# Side-chain chemistry of a minibinder against a thioredoxin domain-containing protein

A protein surface that mixes charged side chains, exposed backbone and scattered nonpolar groups poses an awkward problem for a binder. Covering the nonpolar groups also strips water from their polar neighbours, which then need new partners. The site examined here, on a thioredoxin domain-containing protein, was such a surface, assembled from helices, strands and loops. All structures were computer models of target and binder together, and every binding outcome was predicted from them rather than measured.

Target sequence: MTKPIPGTAVAQMTLPTVDGGTITLGQPKERWSMLFIYRGRHCPRCKRFLNKLNAVLPAWTDRMDVAVVSADTRQKALEDQKEFGWNFELGFDLSEDQMRALGLYVSEPLSGTETDRVFAEPGAFAIRPDGTLMLVEISNGPAARPDLEELLDGMIFNIENDRPVRGTA

Starting 81-residue minibinder: SRQEANRRQVPYYMRRLERIKPNLSPEHYEVLKRRLEELLRKVDRDPNMTERDFQKELREYRNLAYEYLDQDEERRRRERQ

The predicted pose of the binder on its target:
């Protein structure tokens, strides 16, 4: 597994969304993008994090498009969206190959009742309009995620001041 | 403010609608587009609109959009037979 390389194009891929659209990565876009990866429905800590993201989403979407993705099926993702009132764009069916292409840690379920498929551990990717990676946060477990306030403040600063990408040595 | 927060969400949904437009019939797209435009006007006219009222509007929009996408997907499937 190779860590993501800041300043280079994010791996090209498309991810389906519950809206019936797609999230595309690695191609030029009009806006900055923030992509959050969560473990799936079986992860209560993920839901708490995503509920916090949802509460502050308007501040994020002023500067960036925001998308959230897991390996869950559309049915699971849609049911969670309806239950928790999530307003962010929600993708599903993140594949094992896509998890690896993003450099995410991949876990097998501990039991058939946890979930029925391999899934990604948490990730957060800030992507420039040109499709290149600006910032990455990746963890190997449910206890570690970025502080949303610090991340937003930092990204607003980066965007407003045209800051260079770091971590390229 | 609550009005600013509500307002910011509508363009985000409008951008998402444009991305799914090819998957919708023209009639369904226009209904959804009009709903988002009306929601933006409601937010602009009502500085006291609550988060609860705004979220109800968004939920109704999403439910209608999902219904239209299912209908249009089924129609396309039948036309390909």
């Amino acid at each position: 597994m190779t860590k993501p390389i800041p300043g280079t194009a994010v791996a090209q891929m498309t991810l389906p969304t519950v809206d019936g659209g797609t999230i595309t990565l690695g191609q030029p876009k009009e806006r900055w993008s923030m992509l959050f990866i969560y473990r799936g429905r079986h992860c209560p800590r993920c839901k708490r994090f995503l509920n916090k993201l949802n509460a502050v989403l308007p501040a994020w979407t002023d500067r960036m498009d925001v998308a959230v993705v897991s390996a869950d099926t559309r049915q699971k993702a849609l049911e969670d969206q309806k239950e928790f009132g999530w307003n962010f764009e929600l993708g599903f069916d993140l594949s094992e190959d896509q998890m690896r292409a993003l450099g995410l840690y991949v876990s097998e379920p501990l039991s058939g009742t946890e979930t029925d498929r391999v899934f990604a551990e948490p990730g957060a990717f800030a992507i420039r309009p040109d499709g290149t990676l600006m910032l990455v946060e990746i963890s190997n477990g449910p206890a570690a995620r970025p502080d949303l306030e610090e991340l937003l403040d930092g990204m607003i600063f980066n965007i407003e001041n045209d800051r260079p990408v770091r971590g390229t040595a | 403010s609550r009005q600013e927060a509500n307002r910011r969400q509508v363009p985000y949904y409008m951008r998402r609608l444009e991305r799914i437009k090819p998957n919708l019939s023209p009639e369904h797209y226009e209904v959804l587009k009009r709903r988002l435009e009306e929601l933006l006007r409601k937010v602009d006219r009502d500085p006291n609109m609550t988060e609860r009222d705004f979220q109800k509007e968004l939920r109704e929009y999403r439910n209608l959009a999902y219904e239209y996408l299912d209908q249009d997907e089924e129609r396309r499937r039948r036309e390909r037979q």

The binder met the target with its first and third helices. On helix 1, A5, R8 and Q9 lay against target P58. Binder Y12 rested on target T61 and F88 and hydrogen-bonded to the backbone of target V66 and E89, while binder R15, R16 and R19 formed salt bridges among target D19, D65 and E89. On helix 3, Q55 and R62 hydrogen-bonded to target N87, and Y66 and L69 covered target D19.

All mutations were in the binder. Each mutant was made from, and compared with, the best design up to that point, called the parent.

## A5L+E51I

A5L+E51I was predicted to diminish binding sharply. On helix 1, L5 lay against target P58 as alanine had. On helix 3, E51 had lacked a steady partner, and I51 only grazed the same proline. The added nonpolar bulk thus found little new surface, while binder R19 lost its salt bridge to target D65 and binder Q55 its hydrogen bond to target N87. Neither mutation could be blamed individually.

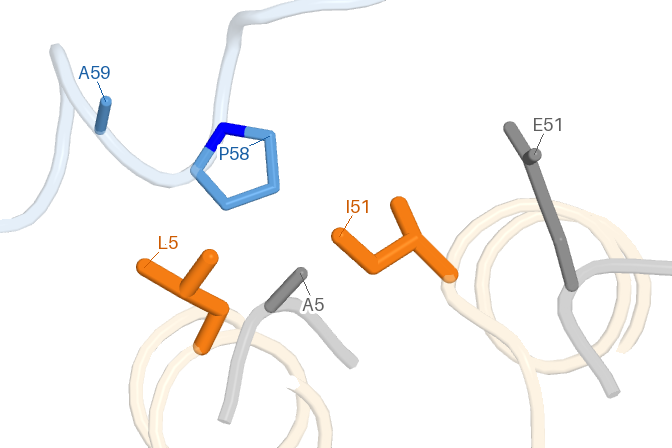
A5L+E51I beside target P58 and A59, with old side chains in gray, new ones in orange and target residues in blue. The close-ups each come from a single predicted structure, whose polar contacts are dashed; a bond that most other predictions lack is treated as absent in the text.

## L69V

Predicted binding was boosted by L69V, and this mutant became the parent. The helix 3 leucine had pressed against target D19, whereas the shorter valine only brushed D19 and G20. Less nonpolar bulk beside a carboxylate may have been favorable, although the contacts alone did not explain the gain.

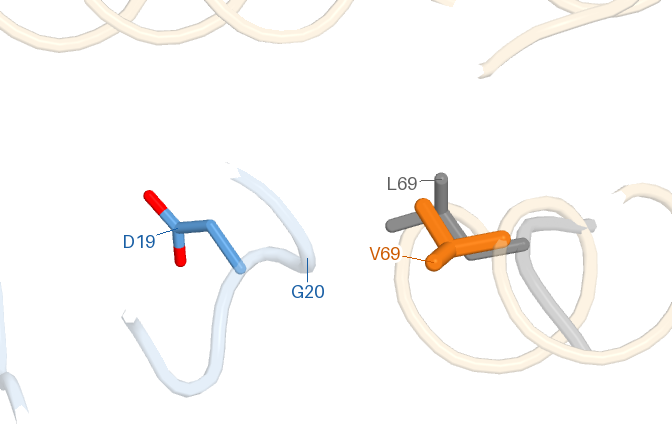
L69V next to target D19 and G20.

## L58A

With L58A, the prediction was for greatly diminished binding. L58, on helix 3, had made only glancing contact with target N87, yet the mutant could not be placed reliably on the target. So faint a contact hardly accounted for the loss, and the leucine may instead have supported the packing of the binder's own helices.

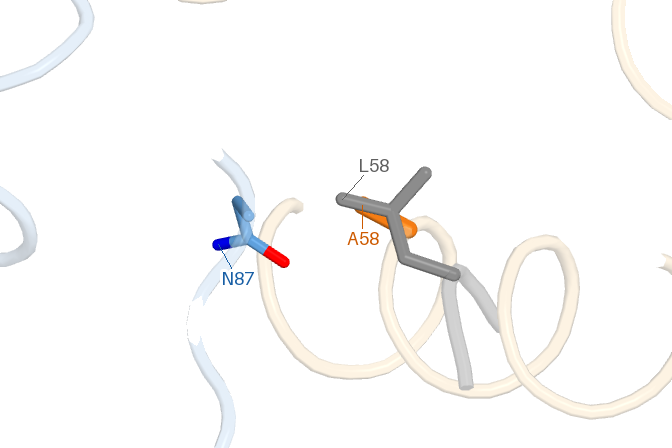
L58A near target N87.

## Q55N+R62H

Shortening two helix 3 residues in Q55N+R62H was predicted to diminish binding severely. Both had hydrogen-bonded to target N87. H62 kept such a bond, but N55 scarcely reached the asparagine. Binder Y13 also lost a hydrogen bond to N87, and binder A5 and R8 left target P58. The changes on helix 1 suggested a shift of the whole binder, though not which mutation caused it.

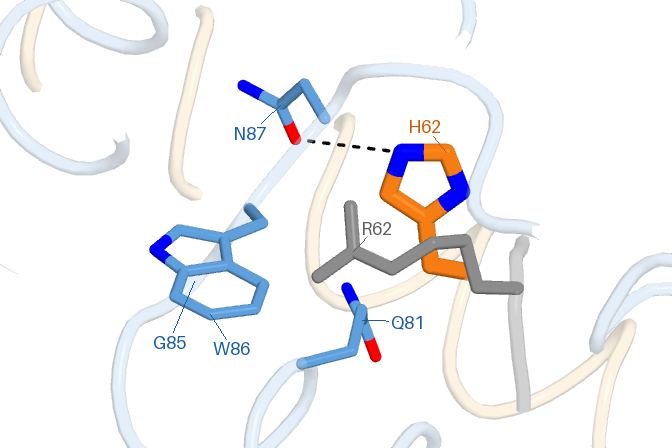
R62H with target Q81, G85, W86 and N87.

## N63W

A large drop in binding was predicted for N63W. The helix 3 asparagine had just skimmed target K82, and tryptophan lay properly against it, as aromatic rings often do along lysine. However, binder Y66 lost its own contact with K82, binder I20 moved from target D19 to G21, and binder Y13 lost a hydrogen bond to target N87. The large ring seemed to win its contact by disturbing others.

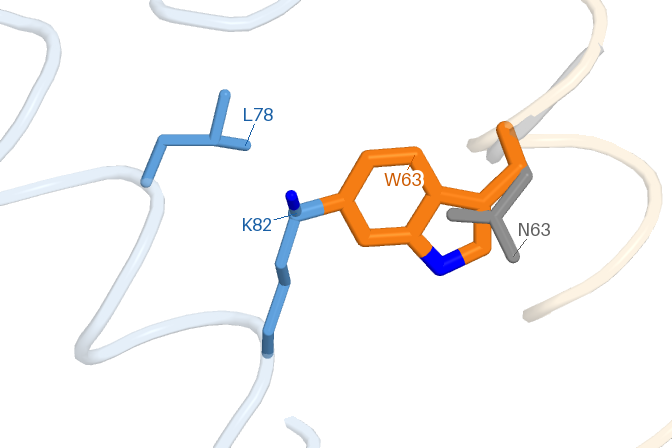
N63W beside target L78 and K82.

## R15Q+R62K

R15Q+R62K was expected to diminish binding drastically. On helix 1, R15 had sat near the like-charged target R31, but had also formed a salt bridge with target D65 and a hydrogen bond to the backbone of target T61. On helix 3, R62 had bonded to target N87. The mutant yielded no dependable bound arrangement. Removing the likely repulsion also removed a salt bridge, a plausible cost that could not be separated from the effect of K62.

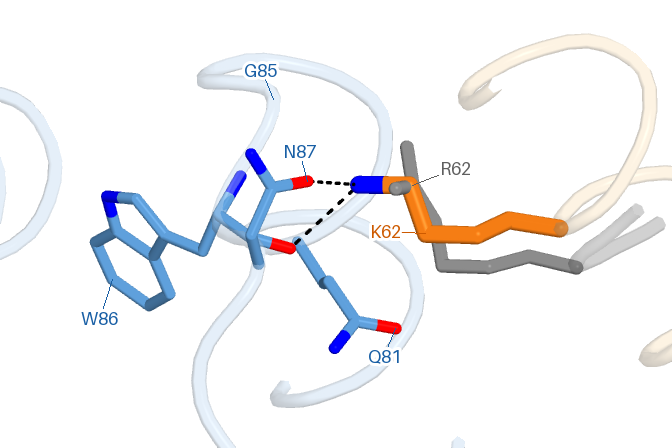
R62K with target Q81, G85, W86 and N87.

## R8A+Q9L

The helix 1 pair R8A+Q9L was predicted to boost binding, and both mutations were carried forward. In the parent, R8 had lain against target P58 and D62, and A8 retained the proline contact. Q9 had touched target P58 and N87, to which L9 added target L57. Leucine probably suited this nonpolar patch better than a polar amide did, although neither mutation was tested alone.

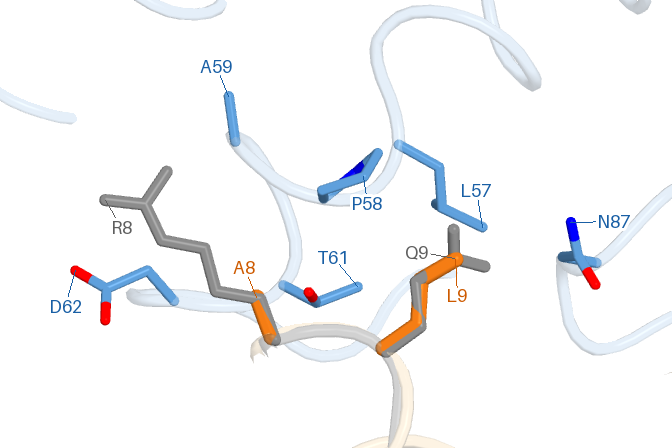
R8A+Q9L facing target L57, P58, A59, T61, D62 and N87.

## R77A

Predicted binding was essentially unchanged by R77A, which was not retained. Neither arginine nor alanine at this helix 3 position made lasting contact with the target, consistent with a site outside the interface.

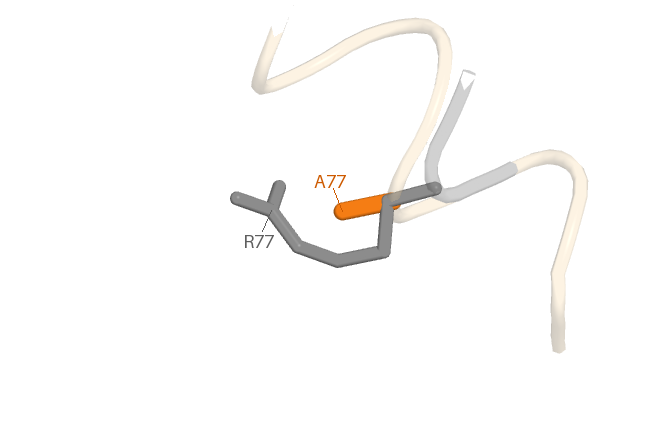
R77A, with no target residue near enough to be drawn.

## A8G+R16K

In the models, A8G+R16K diminished binding markedly. G8 gave up alanine's contact with target P58 and only grazed T61. K16 still lay along target E89 and bonded to the backbone of target N87, but lacked arginine's salt bridge to target D19. Binder Y13 and Q55 also lost hydrogen bonds to N87. Lysine may have been unable to span as many partners as the broad guanidinium group, and glycine may have loosened helix 1.

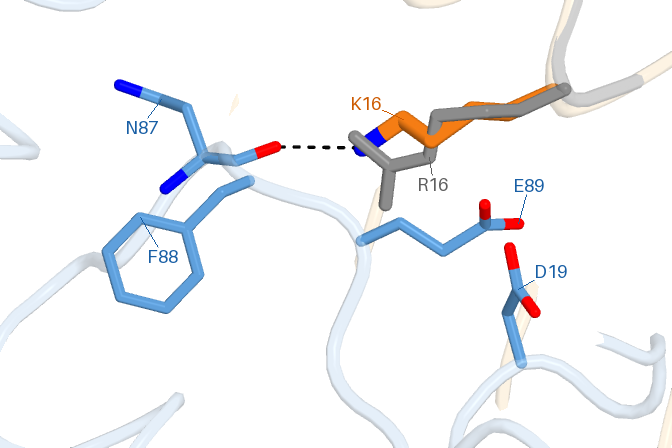
R16K among target D19, N87, F88 and E89.

## E4R+Y66V

A boost in binding was predicted for E4R+Y66V, which became the new parent. Position 4, on helix 1, had no stable target contact before or after. On helix 3, Y66 had covered target V18, D19, L78 and K82 and hydrogen-bonded to Q81, whereas V66 touched only D19 and L78. Binder V69 settled onto target D19, although binder R19 lost its salt bridge to target D65 and binder A8 and L9 gave up some packing.

The smaller residue may have let helix 3 sit closer, or the charge reversal may have acted at a distance. The contacts did not resolve the matter.

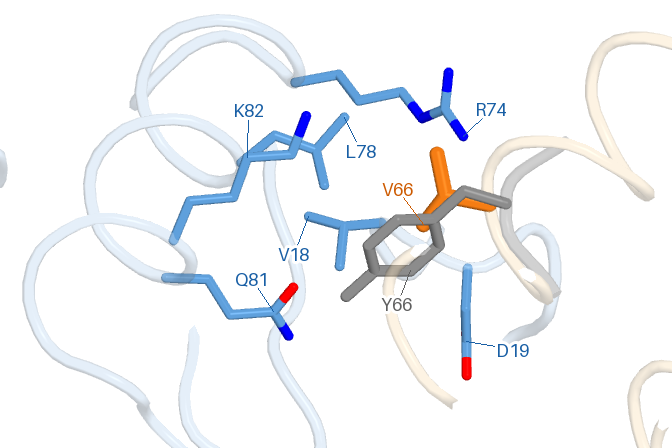
Y66V facing target V18, D19, R74, L78, Q81 and K82.

## L58K

L58K was predicted to diminish binding substantially. Where leucine had hardly met target N87, lysine hydrogen-bonded to it and to the backbone of target W86. Some helix 1 contacts returned, but binder R62 lost its bond to N87, binder V66 left target L78, and binder V69 left target D19. Together with L58A, this suggested that nonpolar bulk at position 58 helped hold helix 3 in place, a role that new hydrogen bonds could not replace.

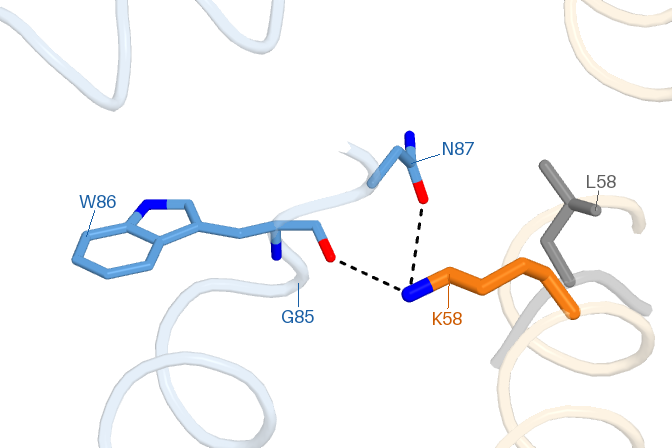
L58K beside target G85, W86 and N87.

## Q55S

Q55S made no appreciable difference to predicted binding, and the parent was kept. Serine lost the hydrogen bond from this helix 3 position to target N87. Binder Y13 also lost a bond to N87, and binder R62 its contact with target Q81. The glutamine's bond therefore appeared dispensable, perhaps because water could take its place.

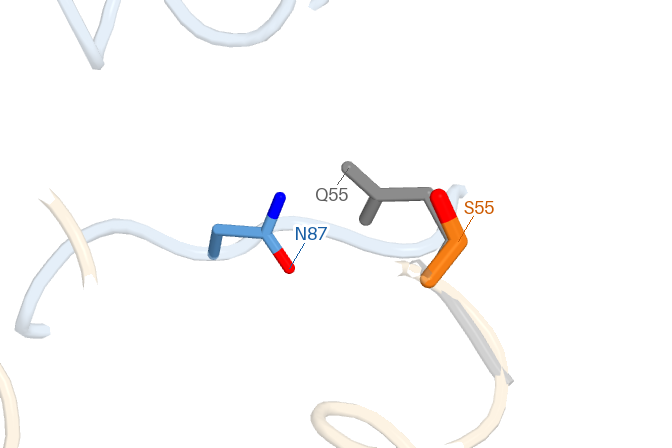
Q55S near target N87.

## Y12K+Q55N

For Y12K+Q55N, the models predicted heavily diminished binding. On helix 1, K12 kept contact with target T61 and formed a salt bridge with D65, but approached the like-charged R31. It lost tyrosine's packing on target F88 and its bonds to the backbone of target V66 and E89. Binder R16 also lost its salt bridge to target D19. Because N55 preserved the bond to target N87, the missing tyrosine was the likelier cause, though this was not isolated.

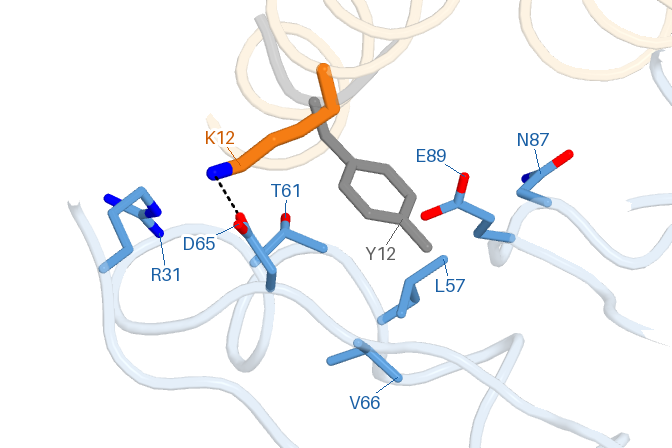
Y12K with target R31, L57, T61, D65, V66, N87 and E89.

## Y12H+V66N

Y12H+V66N was predicted to diminish binding. H12 stayed against target T61 and bonded to the backbone of N87, but reached neither target F88 nor tyrosine's backbone partners. On helix 3, N66 exchanged valine's packing on target D19 and L78 for a hydrogen bond to Q81. Either trade could have been costly, but both replacements of Y12 were consistent with a need for a long ring tipped by a hydroxyl.

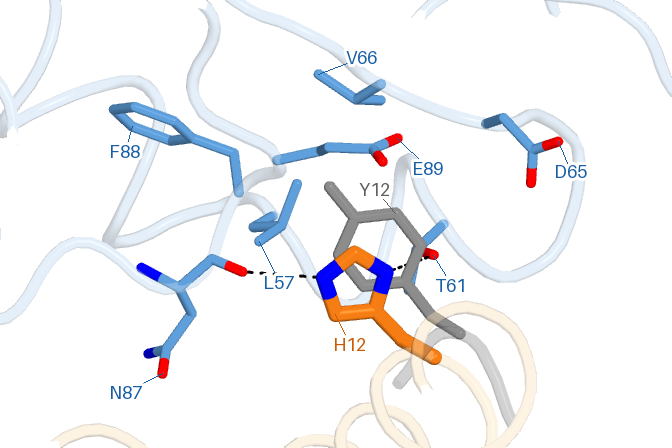
Y12H with target L57, T61, D65, V66, N87, F88 and E89.

## R62F

Binding was predicted to remain about level with R62F, which was not carried forward. The helix 3 arginine had lain against target Q81 and bonded to N87. Phenylalanine gave up that bond and spread over target V18, D19, L78 and Q81, while binder V69 lost contact with D19. Nonpolar packing apparently offset the losses, suggesting that the arginine's bond was not essential.

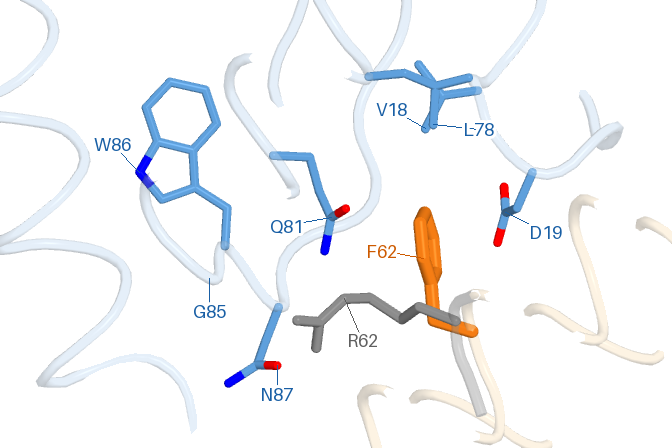
R62F among target V18, D19, L78, Q81, G85, W86 and N87.

## The final design

The best design carried E4R+R8A+Q9L+Y66V+L69V. It was predicted to bind far better than the starting design, and its interface was modelled with confidence.

Final sequence: SRQRANRALVPYYMRRLERIKPNLSPEHYEVLKRRLEELLRKVDRDPNMTERDFQKELREYRNLAVEYVDQDEERRRRERQ

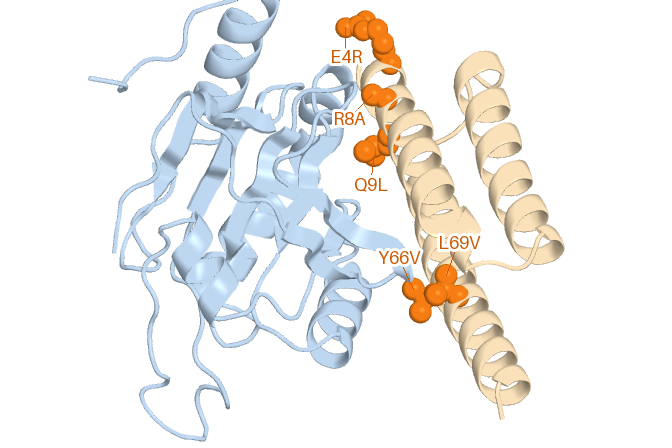
The final complex, with the target in pale blue, the binder in pale orange and side chains that differ from the start as orange spheres.

## What the target wants from a binder

The predictions favored a helix 1 anchored by tyrosine at position 12, packing on target T61 and F88 and bonding to exposed strand backbone. Around it, binder Y13 engaged target N87, and arginines at 15, 16 and 19 paired with target D65, D19 and E89, respectively. Alanine at 8 with leucine at 9 suited the region around target L57 and P58. The evidence at positions 8, 9, 12, 15 and 16 came from paired mutations, while 13 and 19 were never varied.

On helix 3, the predictions favored leucine at 58, valine at 69 and, with less certainty, valine at 66, the valines resting around target D19, G20 and L78. Position 62 accepted arginine or phenylalanine, 55 tolerated serine, and 77 tolerated alanine.

The models argued against alanine or lysine at 58, tryptophan at 63 and, more tentatively, replacing Y12, R15 or R16. A new hydrogen bond or a larger contact was generally a poor bargain when it unsettled the contacts around it.